The target is SsgA, a Streptomyces sporulation and cell division protein: MTCRTLVRLVQDQEYPQATTDLRYDSAEPFSVGLEFNVGSDRSVEWTFGRELLVSGLRRLSGFGDVQIWPSRIRGAELVFISLHSGDSTDLVAAPAIVIKAFLERTLAVVPLGEETRYLDMQSATARLLNET

The starting binder is an antibody Fv: VH: QVQLQQSDAELVKPGASVKISCKASGYTSTRRIMHWAKQKPEQGLEWIGYINLNDGNTKYNEKFKGKATLTADKSSSTAYMQLNSLTSEDSAVYFCKRSNRDHWGQGTTLTVSS VL: DIQMTQSPASLSVSVGETVTITCRASENIDFEVAWYQQKQGKSPQLLVYAVMARADGVPSRFSGSGSGTQYSLKINSLQSEDFGSYYCQHWGSDSRTFGGGTRLEIK

Structure prediction before any mutation:
Amino acid sequence: MTCRTLVRLVQDQEYPQATTDLRYDSAEPFSVGLEFNVGSDRSVEWTFGRELLVSGLRRLSGFGDVQIWPSRIRGAELVFISLHSGDSTDLVAAPAIVIKAFLERTLAVVPLGEETRYLDMQSATARLLNET
Amino acid sequence: QVQLQQSDAELVKPGASVKISCKASGYTSTRRIMHWAKQKPEQGLEWIGYINLNDGNTKYNEKFKGKATLTADKSSSTAYMQLNSLTSEDSAVYFCKRSNRDHWGQGTTLTVSS
Amino acid sequence: DIQMTQSPASLSVSVGETVTITCRASENIDFEVAWYQQKQGKSPQLLVYAVMARADGVPSRFSGSGSGTQYSLKINSLQSEDFGSYYCQHWGSDSRTFGGGTRLEIK
């Protein structure tokens, strides 16, 4: 499942719009994908926990490489996503309504707390049984 | 990984000019803003201005227009700040800095003394 | 330009205490607030950016908050290595204004 939208990148003194894909695959039910600058050679892709994005709609969430928090600026509800890699940090501002709509669609496919039902049970069984 | 190396401390007479350098090293930076700040002993930080290392565009704090001139050498990834008509009020530590990333230069101490 | 009024100017506290440093902007600002720590004789180091996001390696005892014209840095359970000077900064597109600083001294 892919949802394409525009977000604002916070880059030094500029806030350019970037075409961004939000992705969810029920085969990886705990994770969401985020790709910035889709269709360019500067495209950047991130994968992080779906629950982190859910909690980030309500409060500052995450430690380390990904931090997500809500903000209201001039009456507009936004979600900020901070993405740290090495000595580089990307800061993204997305409309909260777009993030909420995306998450609702993912929850309609795989509800919170039911993610393990969508995992490949053969792989889990093989590891548990040590079939060597 | 980016490093900012500033030129050595300067001792100059009132009325002179000085040019402080800040060399960025590390991976390629295509659109990089270099900020400059002033800190007098036991005082706070003052923003001087910035320069875009790629096109030479500048912005200045009004308090420093006419005092500071920012230039850059794109080929060497080096920013320069010239301070003119020096007085004892210009005695300070001057820092160059990358934007929101914690990439400060080590500081250049300027002493203006008669 | 936007002015940042920082308080207190100095503070003497014991290890383990909680400290709050505040900055008031001269007009509403959106999210472009950063906090720095500076040890004597060293360059400033980023603690918090975009109001509340912590810089890499910054302990969770440091937290930023605020909106509109009022912004704060809170230090829970103060450690001996936390002494030094603290500065807030507005980092808007054409304006970068520092607060006056707070000298934090450990009793």

Numbering runs sequentially along each chain. The antibody's residues are marked heavy-chain or light-chain, and unmarked residues belong to SsgA. The site comprises strand residues, including V10, W69, I73, F80 and T89, and neighbouring loops carrying D12, Q13, Y15 and D87. All structures and binding effects are computational estimates, untested by experiment. Each design is made from, and compared with, the best sequence so far, called the template.

## Design 1

Light-chain F31W/A53T alters a CDR-L1 phenylalanine lying against V10, Y15, I73 and F80, and a CDR-L2 alanine against W69. With these mutations, the hold on SsgA is predicted to loosen. No reliable complex emerges; either larger side chain may crowd its site.

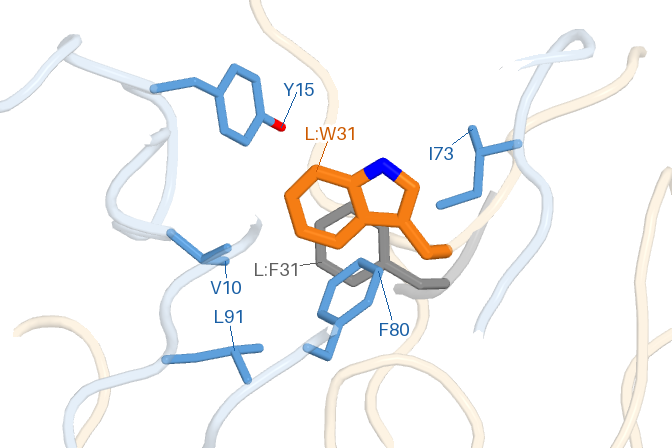
Light-chain F31W near V10, Y15, I73 and F80, with the old side chain gray, the new one orange and target residues blue. In every panel, a dashed line is a polar contact in that particular model; only those that persist from model to model count as bonds in the text.

## Design 2

Heavy-chain Y27L/N100F changes CDR-H1 and CDR-H3 residues that lack stable target contacts. The pair seems to help predicted binding and becomes the template. Heavy-chain L27 makes no lasting contact either, while heavy-chain F100 grazes V10 and D12. Heavy-chain I33 gains Q13, and light-chain A50 loses W69. The new ring may begin to cover hydrophobic surface, although its contribution is not isolated.

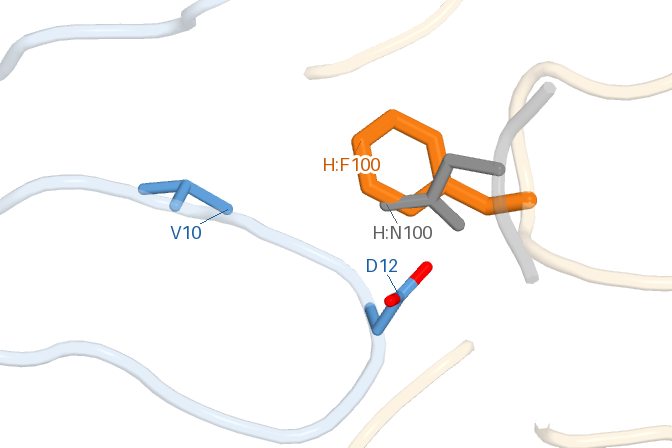
Heavy-chain N100F near V10 and D12.

## Design 3

Light-chain M52R/R96Y replaces a methionine resting on L60 and W69 and a CDR-L3 arginine brushing D12 and Q13. This antibody is probably a far weaker binder than the template, and its placement is uncertain. A charge against hydrophobic residues could be costly, as could a neutral ring near acidic D12.

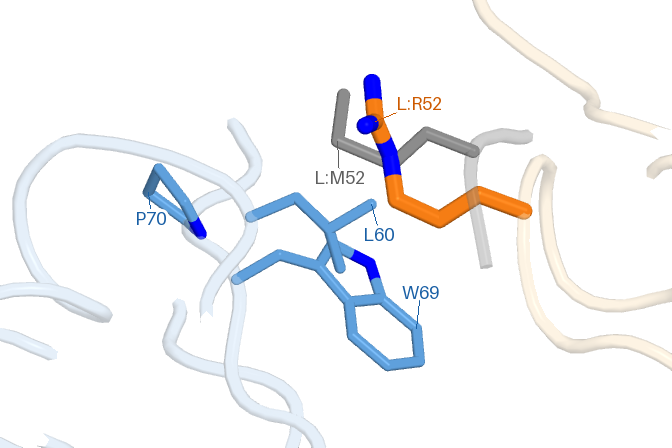
Light-chain M52R near L60, W69 and P70.

## Design 4

Heavy-chain T28S removes a methyl group from a hydrogen-bond partner of D87, while light-chain F31Y adds a hydroxyl to the ring among V10, Y15, I73 and F80. Predicted binding is much weaker, with no dependable pose. Serine can still hydrogen-bond, so suspicion falls on the extra hydroxyl in largely nonpolar surroundings.

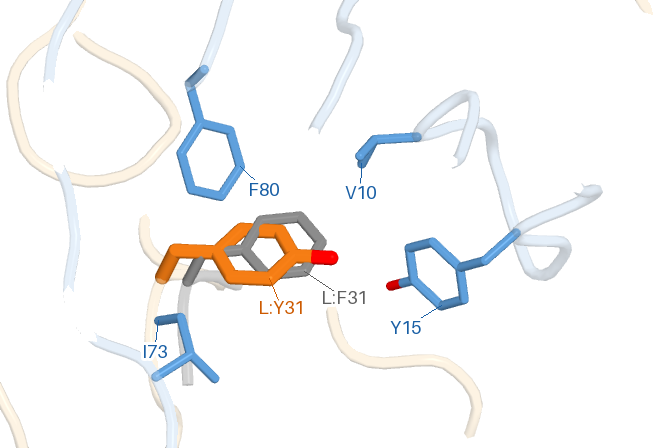
Light-chain F31Y near V10, Y15, I73 and F80.

## Design 5

Light-chain M52F/D56E changes the methionine on L60 and W69 and a CDR-L2 aspartate against H84. The modelled grip loosens. The phenylalanine keeps both partners, but the glutamate only skims H84, G86 and D87, and heavy-chain R101 shifts its hydrogen bond to the backbone of T89. The longer acid may sit poorly near D87, or the rigid ring may fit less well than methionine.

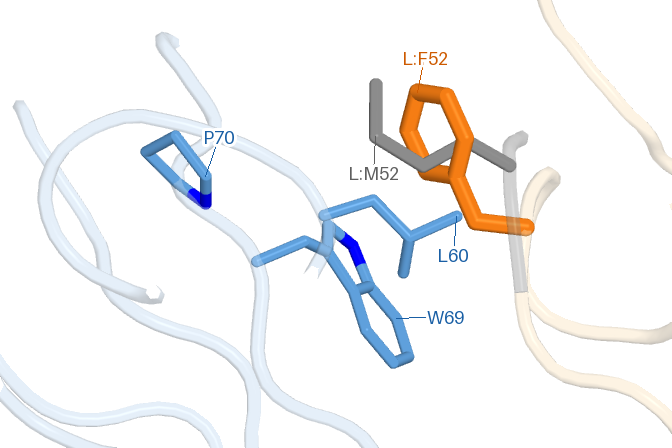
Light-chain M52F near L60, W69 and P70.

## Design 6

Heavy-chain F100L replaces the ring grazing V10 and D12, and light-chain D56I the aspartate against H84. Together they appear to hurt binding in the model. The isoleucine retains H84, but the leucine no longer reaches V10. Heavy-chain I33, S99 and R101 lose interactions with Q13, D12 and T89, respectively, suggesting that the ring helps seat the heavy chain.

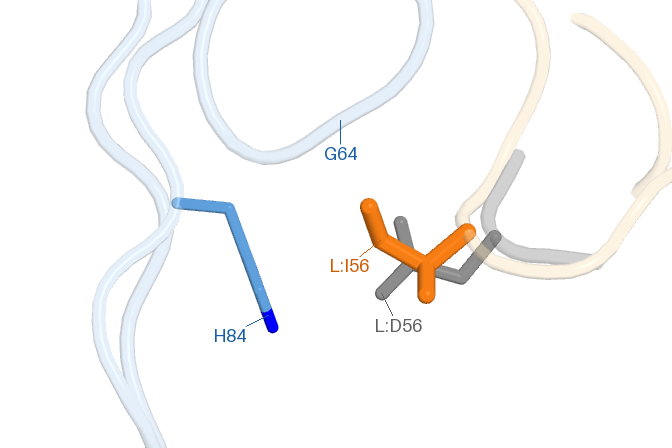
Light-chain D56I near G64 and H84.

## Design 7

Light-chain F31L/D56T revisits the ring among V10, Y15, I73 and F80 and the aspartate beside H84. The resulting antibody is expected to bind far more weakly than the template. No credible pose is available, but leucine may lack the flat shape that suits this cluster.

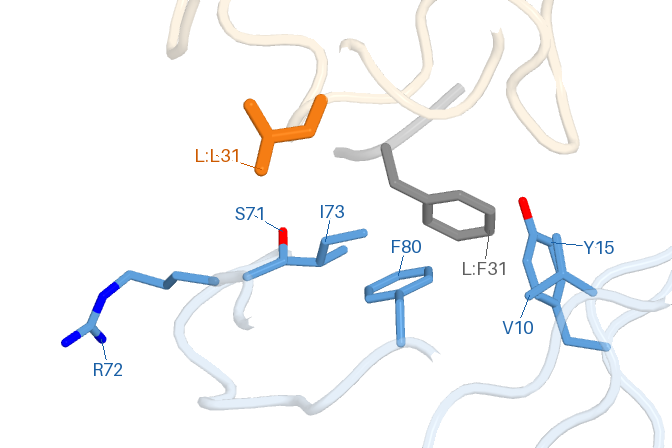
Light-chain F31L near V10, Y15, I73 and F80.

## Design 8

Heavy-chain Y50S/S99L shrinks a CDR-H2 tyrosine with no persistent contact in the template and enlarges a CDR-H3 serine against D12. Computed binding is stronger, and both mutations are carried forward. The new serine hydrogen-bonds to Q13, and the leucine lies against D12. Heavy-chain I33 and K59 gain contacts with D12 and Q13, respectively, and the backbone of heavy-chain S29 bonds to D87, although heavy-chain R101 leaves T89. Redistributing bulk may let the D12–Q13 loop settle closer.

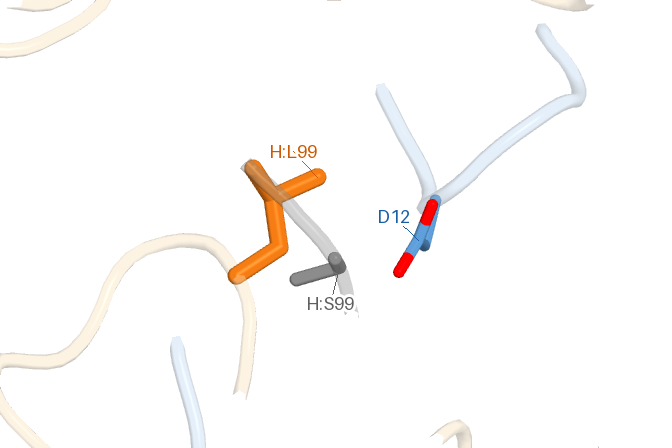
Heavy-chain S99L near D12.

## Design 9

Heavy-chain S50K replaces the serine bonded to Q13, and light-chain F31Y again modifies the ring among V10, Y15, I73 and F80. With both present, the hold is predicted to slacken greatly, and no convincing complex forms. Lysine may crowd Q13, but the recurring tyrosine could suffice to explain the loss.

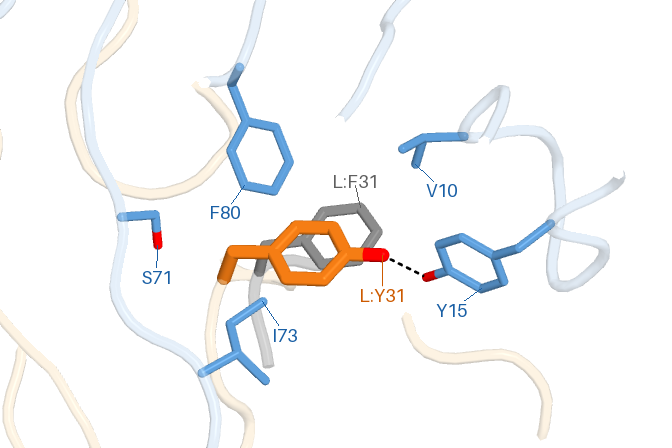
Light-chain F31Y near V10, Y15, I73 and F80.

## Design 10

Light-chain E32F/A53L replaces a CDR-L1 glutamate that touches and hydrogen-bonds to Y15, and the alanine against W69. The pair seems to harm predicted binding severely, leaving the pose unresolved. Phenylalanine cannot supply that bond, and leucine, like threonine earlier, may be too large beside W69.

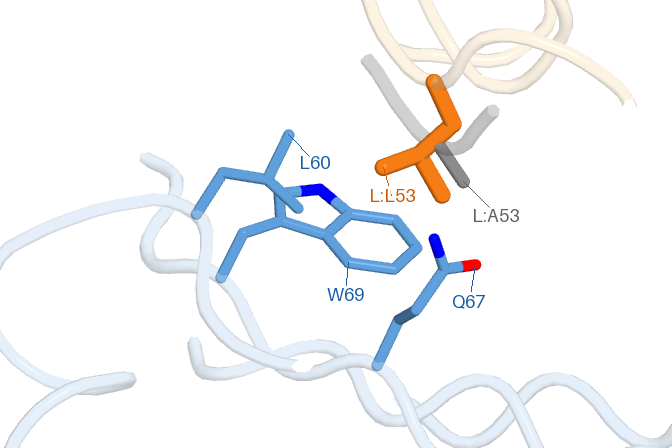
Light-chain A53L near L60, Q67 and W69.

## Design 11

Heavy-chain L27M changes a leucine now brushing D87, and light-chain R96Q an arginine now salt-bridged to D12. This antibody probably binds about as well as the template, which is retained. Methionine also brushes D87, while glutamine gives up the bridge and just reaches Q13. Heavy-chain K59 loses Q13, but new contacts may compensate: heavy-chain H35 meets D12 and Q13, and the backbone of light-chain S93 bonds to Q13.

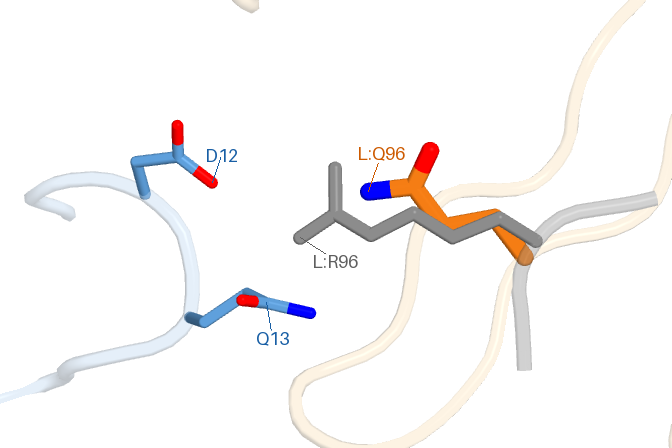
Light-chain R96Q near D12 and Q13.

## Design 12

Heavy-chain L27Y/R31K restores the original tyrosine in place of the leucine near D87 and replaces a CDR-H1 arginine lying against Q11. Predicted binding is weaker. The tyrosine still grazes D87, and the lysine only skims Q11 and D12, although heavy-chain K59 gains a hydrogen bond to Q13. The broad guanidinium of arginine may cover this surface better.

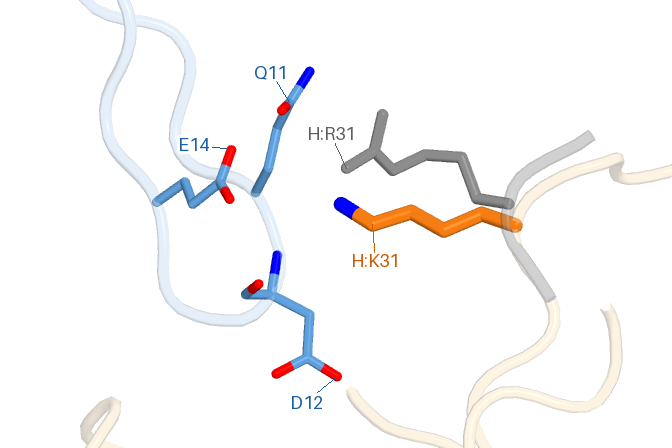
Heavy-chain R31K near Q11, D12 and E14.

## Design 13

Light-chain V33L/S93L enlarges a CDR-L1 valine without regular target contact and a CDR-L3 serine just reaching Q13. The hold is expected to tighten, and this design becomes the template. Light-chain L33 stays out of steady contact, whereas light-chain L93 lies along Q13, E14 and Y15. Light-chain R96 gains a hydrogen bond to the D12 backbone, while heavy-chain S50 loses its bond to Q13. The likely benefit is wider coverage of the loop, whose polar residues also offer nonpolar carbon surfaces.

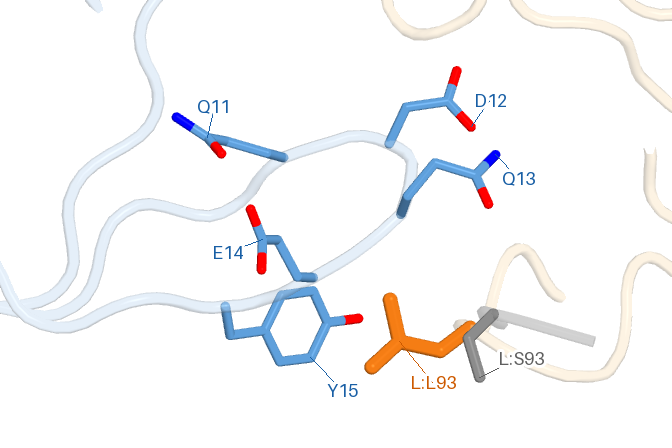
Light-chain S93L near Q13, E14 and Y15.

## Design 14

Light-chain F31Y/Y49K alters the ring on V10, Y15 and F80 and a framework tyrosine that rests on and hydrogen-bonds to S82. The combination appears very damaging to modelled binding, and no trustworthy pose remains. Losing the S82 contact may contribute, but light-chain F31Y has now accompanied a large loss with three different partners, which implicates its hydroxyl.

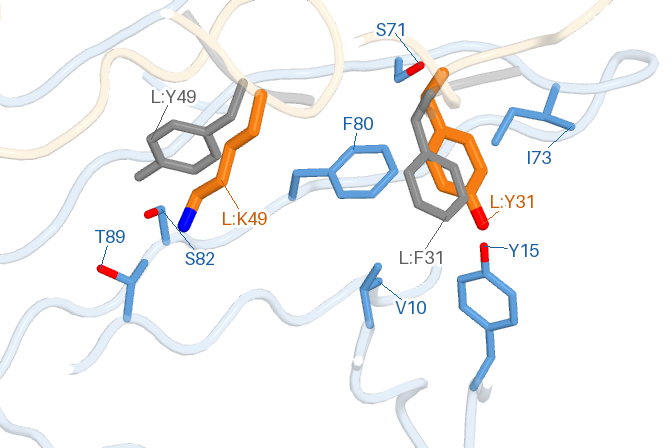
Light-chain F31Y/Y49K near V10, Y15, F80 and S82.

## Design 15

Light-chain R54S/R96K replaces a CDR-L2 arginine whose backbone bonds to Q67 and the arginine holding D12 by a salt bridge and a hydrogen bond. The predicted strength is about that of the template, which stays in place. Serine preserves the Q67 bond, as expected of a main-chain interaction. Lysine only grazes D12, while heavy-chain R101 gains a bond to the S88 backbone. As with glutamine, the bridge seems dispensable.

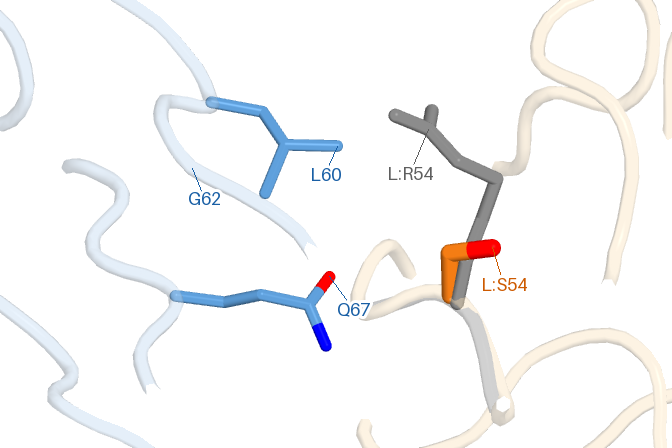
Light-chain R54S near L60, G62 and Q67.

## Design 16

Heavy-chain S29G/F100S changes a CDR-H1 serine whose backbone bonds to D87 and the phenylalanine now seated on V10, T89 and L91. Computed binding is far weaker, and the complex cannot be placed with confidence. Serine would leave that largely hydrophobic patch uncovered, and glycine may also make its loop more flexible.

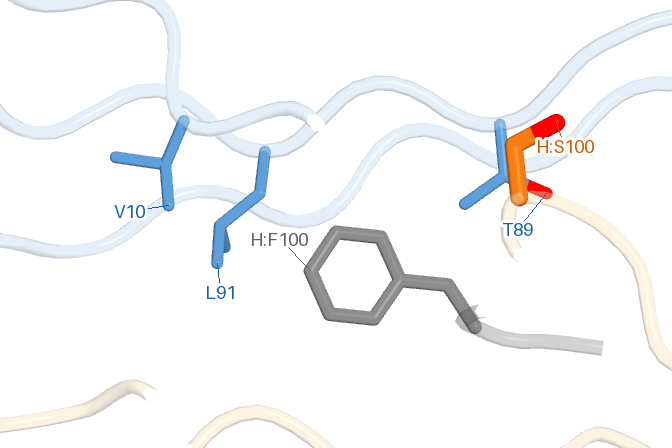
Heavy-chain F100S near V10, T89 and L91.

## The resulting interface

Design 13 is the best overall, carrying heavy-chain Y27L/Y50S/S99L/N100F and light-chain V33L/S93L. It is predicted to bind far better than the starting antibody, with a confidently modelled interface.

Its sequence is: VH: QVQLQQSDAELVKPGASVKISCKASGLTSTRRIMHWAKQKPEQGLEWIGSINLNDGNTKYNEKFKGKATLTADKSSSTAYMQLNSLTSEDSAVYFCKRLFRDHWGQGTTLTVSS VL: DIQMTQSPASLSVSVGETVTITCRASENIDFELAWYQQKQGKSPQLLVYAVMARADGVPSRFSGSGSGTQYSLKINSLQSEDFGSYYCQHWGLDSRTFGGGTRLEIK

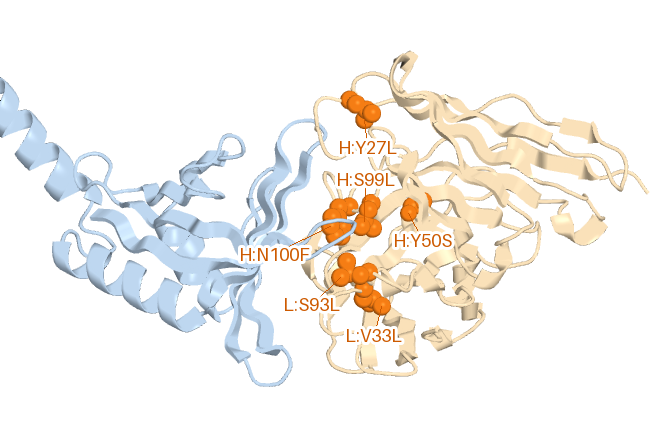
The whole final complex, with SsgA pale blue, the antibody pale orange and side chains differing from the start as orange spheres.

Because mutations come in pairs, individual preferences remain inferences. The predictions favor two phenylalanines around V10: light-chain F31, which also meets Y15 and F80, and heavy-chain F100, which also meets T89 and L91. Every design replacing either fares worse. They also favor leucines at heavy-chain 99 and light-chain 93 along the D12–Y15 loop, with a small residue at heavy-chain 50. Against W69, the preferred light-chain residues are flexible, nonpolar M52 and small A53.

The favored polar contacts include light-chain E32 with Y15, light-chain Y49 with S82, and heavy-chain R31, which ends up salt-bridged to D90. Heavy-chain T28, S29 and R98 bond to D87, and light-chain D30 pairs with R74, although the arginine at 98 and this aspartate are never varied. Light-chain 54 tolerates serine, and light-chain 96 glutamine or lysine. The predictions argue against replacing light-chain D56, placing charge or extra bulk against W69 and, most consistently, changing the ring at light-chain 31, even by a single hydroxyl.